Nanobody design against an SDR family oxidoreductase from Proteus mirabilis

Target sequence: MLQCDINNDKSIHDFLDKLKAYANAIHILINNAGVIKDELFSAINISEFEYVIKTNLLGTCQFTKQLLLLLRSAEKATIINVASIAGIVPSIGQSNYSAAKAGIIGFTHTLAAELAGKGIRVNAVAPGMIESDMVKKVSRQVVRHIKSVIPLQRLGASAEVANTIVFLSSEASSYIVGQTLIVDGGMVMR

Starting nanobody, numbered sequentially along its chain: EVQLLESGGGLVQPGGSLRLSCAASGRISGRNSMAWFRQAPGKERELVSEIARNGVTRYADSVKGRFTISRDNSKNTLYLQMNSLKPEDTAVYYCNAQLFLMVFRVQYWGQGTLVTVSS

Predicted complex (target, then binder):
């Protein structure tokens, strides 16, 4: 396992040097890095806003750019960016995260158009409410309310998001380019 | 389940002070804010003060400089220090918590505590 801090140019270069010793091409890139510094906008520390944007958006863009030659070395490659429904609909207390994830969706659109002719498909997934340790710490009243407004009446499993990522990585999705697949149990329909 | 219980109300003379407390049972975690509202007889409930989880505060113009909101996240307790009280501050004071998860907002209200300011 190779470690990389996508906020740090030297860390990215060191990672690439090690990676090139093992591989001549990358067929699948999954950009799932993300940090959360949630707070109401009226109370947010601007440095935390900046940190979230740099990590979740700029870091993802920089990492993808540095891997582009390896992705082009594959006969076919795919990039899957993990966004969030917070980048599509309002998410109170997440102005920084929502901005970054909306930026990921826009990045996905344009990059998909640029790379399609080079054999690289680019798509995104936008998860909704997924089971996590964080959700287990929230009051049962809030959890019941959320379940009542999700059409499937339950939270999603991490495996359900992973299955969508696998589908977008495979030839089963070979004609899907530049799309954001919402995986949220029906909370957002469009 | 979150339940809010106010205390510290009472009868006080103009110019006096009171300290309100609101004990929260249950989990107030994640993205949230807490607030004090008040409702005088025959009037609509109005915001008095609000405090974010990280301690940033807001005050209604009518109470600025006289009231101080604070919270102790380790004890799940909200406070309102009320100084230089005026008859116009007479109201039932309500503790409020707003919890946010993704696109959802859930509010909780206490039962209220009466503050009476009169000679």
């Amino acid at each position: 396992m190779l470690q990389c801090d996508i906020n740090n140019d030297k860390s990215i270069h060191d990672f690439l040097d090690k990676l090139k010793a093992y591989a001549n091409a990358i067929h699948i890139l999954i950009n799932n890095a993300g940090v959360i510094k949630d707070e109401l906008f009226s109370a947010i520390n601007i440095s935390e806003f900046e940190y979230v944007i740099k990590t979740n958006l700029l870091g993802t863009c920089q990492f993808t750019k540095q891997l582009l030659l390896l992705l082009r070395s594959a006969e076919k490659a795919t990039i899957i960016n993990v966004a969030s429904i917070a980048g599509i609909v309002p998410s109170i207390g997440q102005s920084n995260y929502s901005a970054a994830k909306a930026g990921i969706i826009g990045f996905t659109h344009t990059l998909a158009a640029e790379l399609a002719g080079k054999g690289i498909r680019v798509n995104a997934v936008a998860p909704g409410m997924i089971e996590s340790d964080m959700v287990k710490k929230v009051s049962r009243q809030v959890v019941r309310h959320i379940k009542s407004v999700i059409p499937l009446q339950r939270l999603g499993a991490s495996a359900e998001v992973a299955n969508t990522i696998v589908f977008l990585s495979s030839e089963a999705s070979s004609y899907i380019v530049g799309q954001t697949l919402i995986v949220d149990g029906g909370m957002v329909m469009r | 389940e979150v339940q809010l219980l106010e205390s510290g109300g009472g009868l006080v003379q103009p110019g006096g002070s009171l300290r309100l407390s609101c004990a929260a049972s249950g989990r107030i975690s994640g993205r949230n804010s807490m607030a004090w509202f008040r409702q005088a007889p025959g009037k609509e409930r109005e915001l008095v003060s609000e405090i974010a989880r990280n301690g940033v505060t807001r005050y209604a113009d009518s109470v600025k400089g006289r009231f101080t909101i604070s919270r102790d996240n380790s004890k799940n307790t909200l406070y309102l220090q009320m100084n230089s009280l005026k008859p116009e501050d007479t109201a039932v004071y309500y503790c409020n918590a707003q919890l946010f998860l993704m696109v959802f907002r859930v509010q909780y209200w206490g039962q209220g505590t009466l503050v009476t300011v009169s000679s």

All structures and binding effects described here are model predictions, not experimental findings.

1. The first mutant changes the binder's A to G at position 52 and R to N at 58, both in CDR2, and V to F at 106 in CDR3. The predicted outcome is a large improvement in target engagement, so it becomes the parent, the best design so far. Position 52 still only grazes target E39 and A43. N58 hydrogen-bonds to the backbone of target S42, whereas arginine had no stable partner. The larger F106 reaches beyond target V142 to H145 and I146 on the same helix. Elsewhere, binder S33, E50 and R53 gain polar contacts with target E39, S42 and E48, respectively, while binder R31 loses its salt bridge to target D38. No single change can be credited.

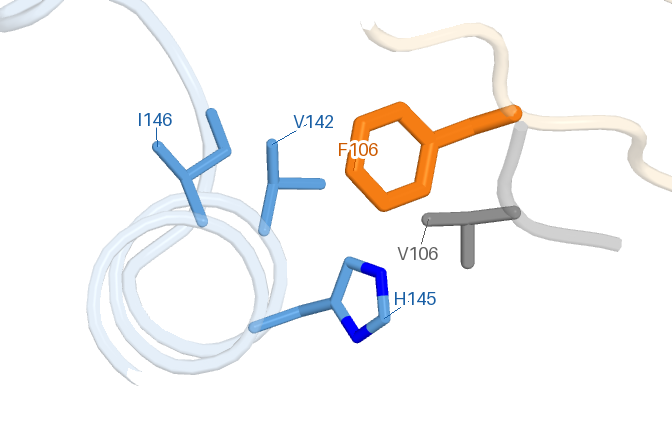
V to F at position 106 beside target V142, H145 and I146, with the old side chain gray, the new one orange and target residues blue. Here and below, any dashes link polar atoms that lie close in one sampled model; only those that persist from model to model count as bonds in the text.

2. With G to E at position 52, N to R at 58 and F to L at 106, the binder is predicted to fall far short of the parent, which stays. No reliable binding mode emerges, so the new contacts are unknown. Glutamate at 52 might crowd and repel target E39, but the other changes could also contribute.

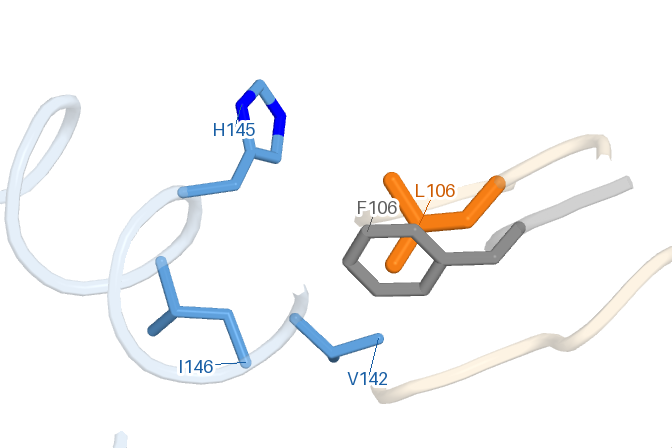
F to L at position 106, with target V142, H145 and I146.

3. For F to W at position 100, in CDR3, predicted affinity is far lower than the parent's, and the change is dropped. F100 nestles among target loop residues D38, E39, L40, I92 and G93. With tryptophan, the model cannot place the binder confidently. Since this change stands alone, a reasonable inference is that the site fits a phenyl ring but not the larger indole.

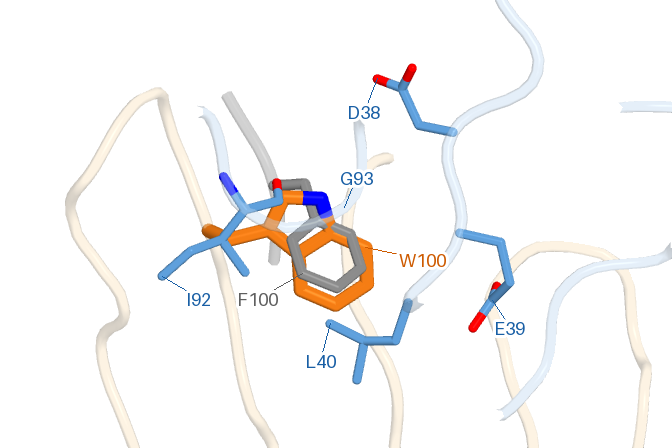
F to W at position 100, with target D38, E39, L40, I92 and G93.

4. By the model's reckoning, the mutant with R to I at position 31 and S to A at 33, both in CDR1, plus F to I at 106, binds about as well as the parent, which is retained. Neither residue at 31 holds a steady contact. A33 lacks serine's hydroxyl, but bonds to target E39 through its backbone and touches L40. I106 keeps only target V142, suggesting that the ring's longer reach is dispensable or compensated for here.

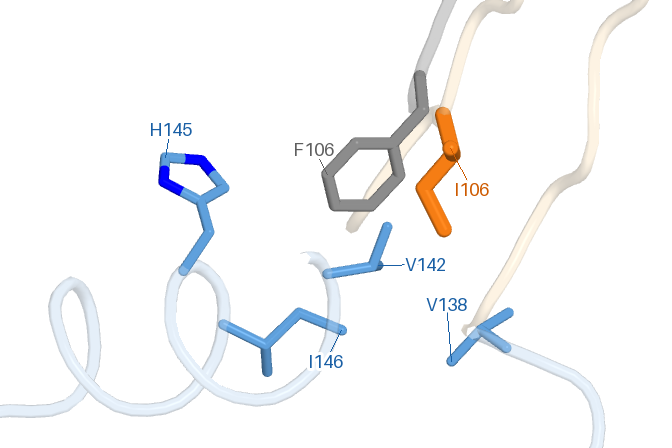
F to I at position 106, with target V138, V142, H145 and I146.

5. Once M to S at position 102, R to H at 105 and F to Y at 106 enter CDR3, the binder is predicted to bind more tightly, and this mutant becomes the parent. S102 gives up methionine's packing against target I85, G128 and M129 but keeps the backbone hydrogen bond to S91. H105 rests on target I92 as arginine did, and Y106 touches target V142 and H145 but not I146. Binder V103 gains packing on target A86 and S91, and binder Q98 on target L40. Perhaps a smaller residue at 102 lets the loop settle better.

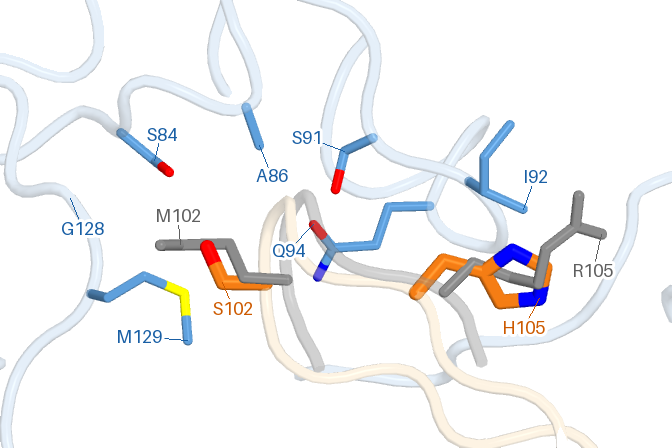
M to S at position 102 and R to H at 105, with target residues including A86, S91, I92, G128 and M129.

6. The sequence containing Y to F at position 106 is predicted to bind about as tightly as the parent, so tyrosine stays. Phenylalanine regains target I146 alongside V142 and H145, without evident benefit. The hydroxyl therefore seems unimportant, and the previous gain probably comes from position 102, 105 or both.

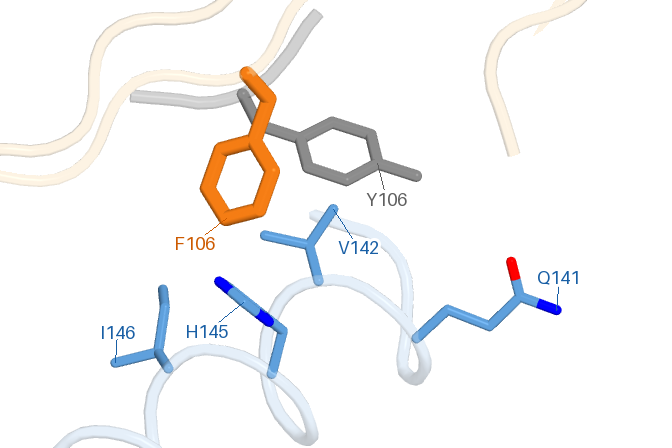
Y to F at position 106, with target Q141, V142, H145 and I146.

7. The predicted outcome of S to D at position 29, R to K at 31 and L to R at 99 is essentially no change in engagement, and the parent stands. In CDR1, position 29 has no lasting contact either way, and 31 merely brushes target M134. In CDR3, R99 lies against target V138 as leucine did, plausibly using the hydrocarbon part of its side chain.

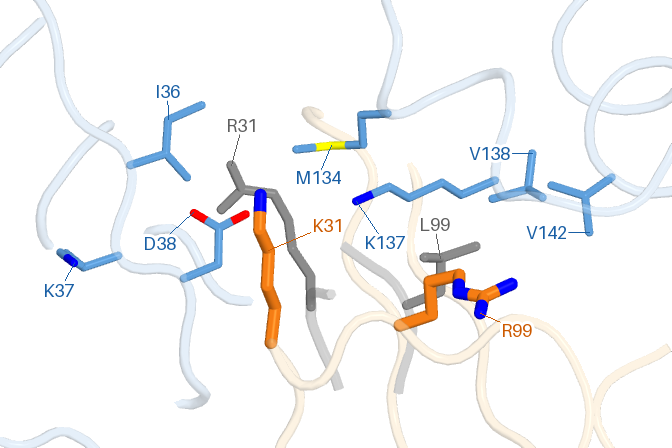
L to R at position 99 and R to K at 31, with target residues including M134 and V138.

8. With F to M at position 100, F to L at 104 and Y to D at 108, the modelled binder badly underperforms the parent and is set aside. M100 keeps most of the ring's neighbors but loses target D38. L104 retains target M129 and I146 while exchanging H145 for V149. D108 abandons tyrosine's packing on target V142, a nonpolar partner ill suited to a carboxylate. Binder V103 also loses its backbone bond to target S91. Removing these CDR3 rings probably weakens the packing, though their separate costs are unknown.

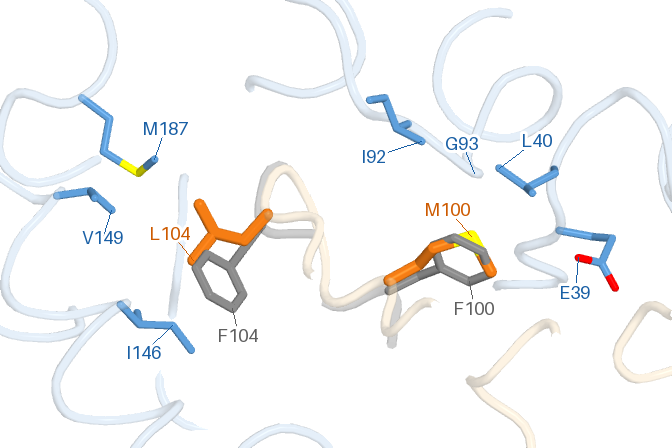
F to M at position 100 and F to L at 104, with target residues including L40, I92, I146 and V149.

9. For R to F at position 31, G to K at 52 and H to M at 105, computed affinity is far below that of the parent, which is kept. The mutant has no dependable placement on the target. In the parent, positions 31 and 52 make only glancing contact, and H105 lies on target I92. Lysine could complement target E39 in charge, so if position 52 is responsible, size is the likelier problem.

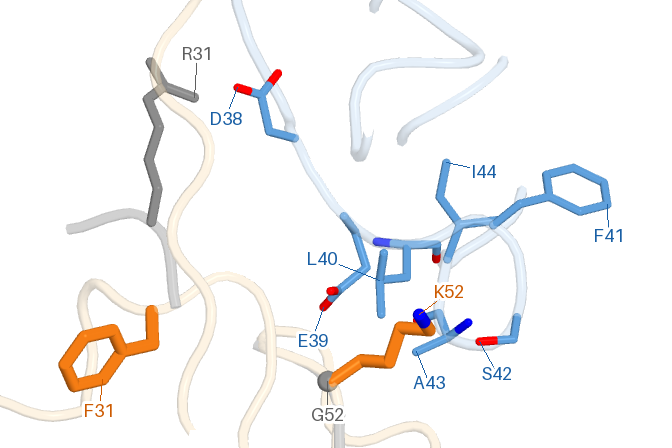
G to K at position 52 and R to F at 31, laid onto the parent's pose, with target residues including E39 and A43.

10. By the model's reckoning, E to S at position 50, in CDR2, gives a much weaker binder than the parent, so glutamate stays. E50 hydrogen-bonds to target S42, whereas S50 finds no stable partner, and binder Q98 also slips off target L40. Serine can form hydrogen bonds but is presumably too short to make this one.

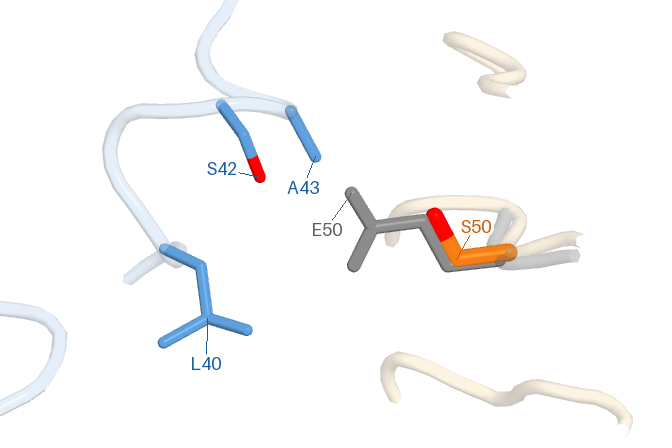
E to S at position 50, with target L40, S42 and A43.

11. Once E to T at position 50, F to V at 100 and V to A at 103 are introduced, predicted binding becomes far weaker, and none is carried forward. No trustworthy complex is obtained. Each change shortens a side chain that engages the target in the parent: E50 reaches S42, F100 sits between the loops, and V103 packs against I85, A86, S91 and M187. Given mutant 10, shortening position 50 might alone suffice.

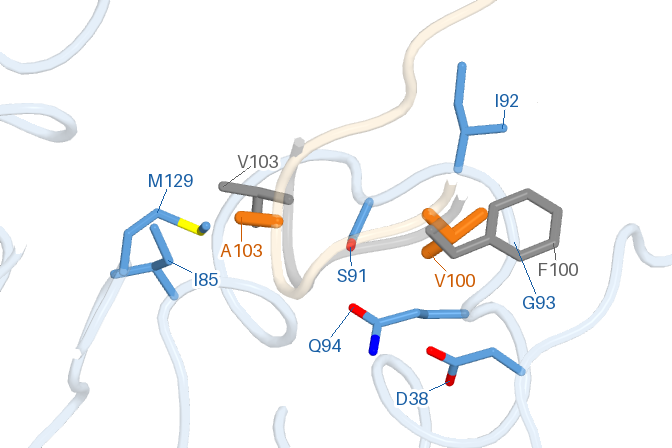
V to A at position 103 and F to V at 100, with target residues including D38, I85, S91 and I92.

12. The sequence containing R to Y at position 31, L to P at 101 and F to Y at 104 is expected to bind far more loosely than the parent, and is discarded. Y31 has no persistent contact. P101 touches target I146 in place of leucine's partner, M134. Y104 hydrogen-bonds to target H145 and packs on it and V149, but leaves M129 and I146. Proline may distort CDR3, and the hydroxyl may draw the ring away from its nonpolar partners, but these effects cannot be separated.

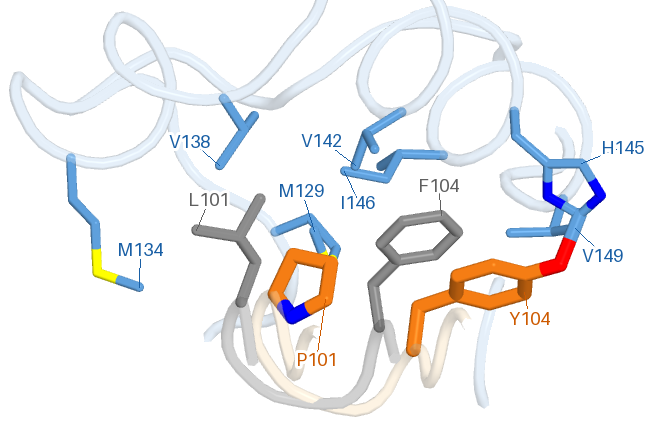
F to Y at position 104 and L to P at 101, with target residues including M129, M134, H145, I146 and V149.

13. The predicted outcome of G to V at position 52 is a large loss of engagement, so glycine remains. Valine packs against target E39, which glycine hardly reaches. However, binder E50 loses its hydrogen bond to target S42, binder R53 its backbone bond to target E39, and binder V56 its packing on target A43. Added bulk seems to push CDR2 out of place, consistent with the glutamate and lysine mutants.

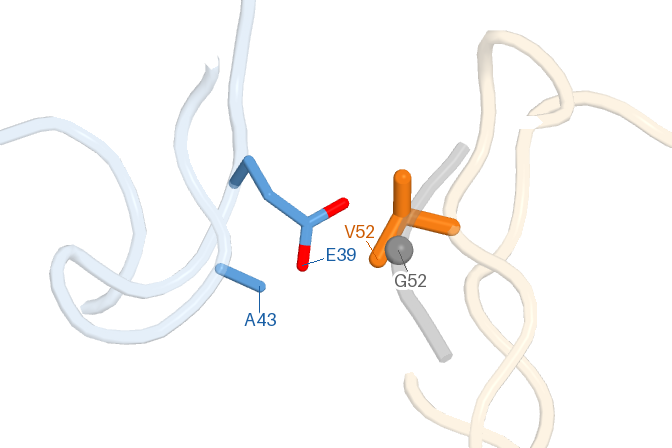
G to V at position 52, with target E39 and A43.

14. With N to S at position 54, in CDR2, the binder is predicted to outbind the parent, and it takes over that role. N54 hydrogen-bonds to target E48, while S54 instead packs against target N45. A smaller side chain may sit more comfortably here, but the contacts alone do not explain the gain.

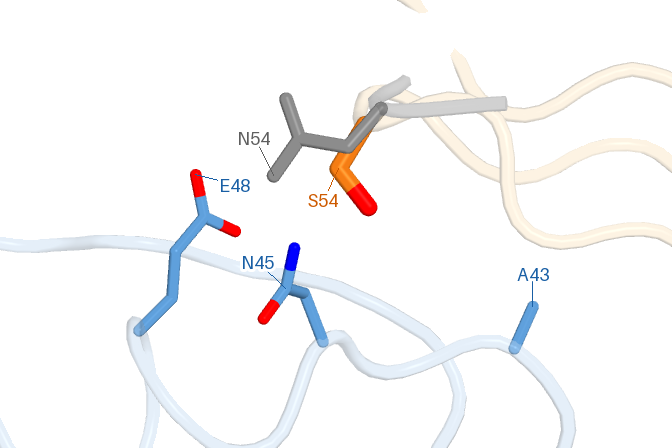
N to S at position 54, with target A43, N45 and E48.

15. For G to Q at position 52, L to Y at 101 and S to V at 102, predicted affinity is far lower, and the parent is unchanged. The model finds no convincing pose. In the parent, L101 packs on target M134 and V138, and the S102 backbone bonds to target S91. All three changes add bulk, and position 52 is a suspect because even valine is poorly tolerated there.

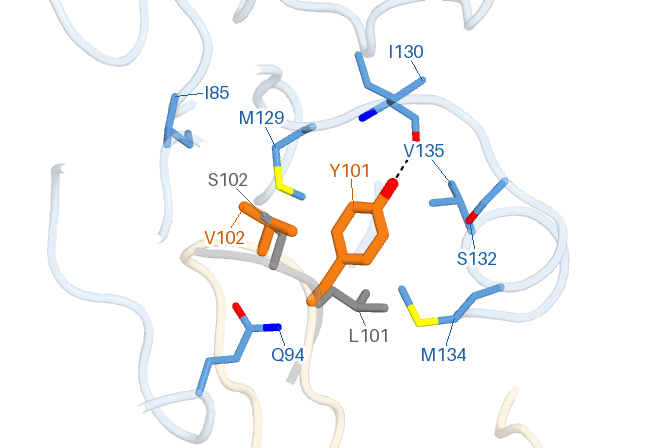
L to Y at position 101 and S to V at 102, with target residues including I85, M129 and M134.

16. By the model's reckoning, F to T at position 104 yields a weaker binder than the parent, so phenylalanine stays. Its ring spans target M129, V142, H145 and I146. Threonine instead hydrogen-bonds to target H145 and touches V149, while binder L101 loses target M134 and binder S102 its bond to target S91. As with tyrosine here, a new hydrogen bond apparently cannot replace the nonpolar packing.

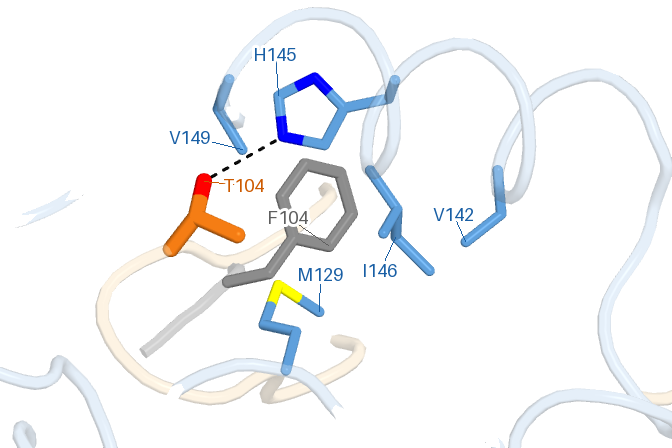
F to T at position 104, with target M129, V142, H145, I146 and V149.

Mutant 14 is the best design overall, with a confidently modelled interface and far stronger predicted binding than the start. It carries G52, S54, N58, S102, H105 and Y106.

Final sequence: EVQLLESGGGLVQPGGSLRLSCAASGRISGRNSMAWFRQAPGKERELVSEIGRSGVTNYADSVKGRFTISRDNSKNTLYLQMNSLKPEDTAVYYCNAQLFLSVFHYQYWGQGTLVTVSS

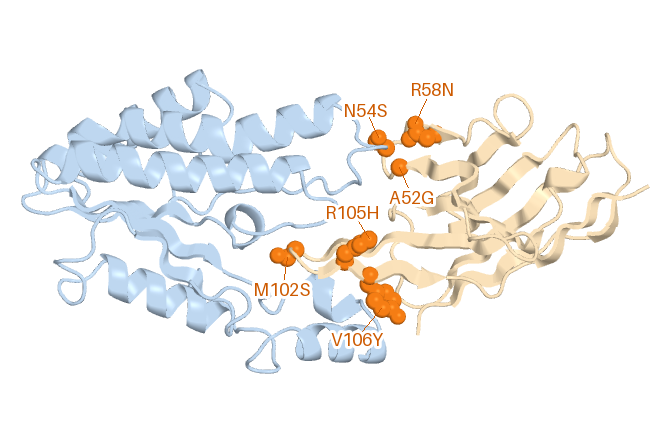
The final complex, with the target pale blue, the binder pale orange and side chains that differ from the start as orange spheres.

The predictions favor a largely nonpolar CDR3. Phenylalanine suits binder position 100, beside target L40 and I92, and position 104, against target M129 and the helix bearing V142, H145 and I146. Binder L101, V103 and Y108 add packing, though none is tested alone. The favored loop pairs S102 with H105, and the backbone at 102 and 103 bonds to target S91. Position 106 accepts either tyrosine or phenylalanine, while 29, 31 and 99 appear to tolerate some variation.

In CDR2, the predictions favor a compact, polar surface: glutamate at 50 to reach target S42, glycine at 52 and serine at 54, supported by binder N58 bonding to target S42 and binder R53 pairing with target E48. They disfavor shortening position 50, bulk at 52, tryptophan at 100 and trading the packing at 104 for a hydrogen bond.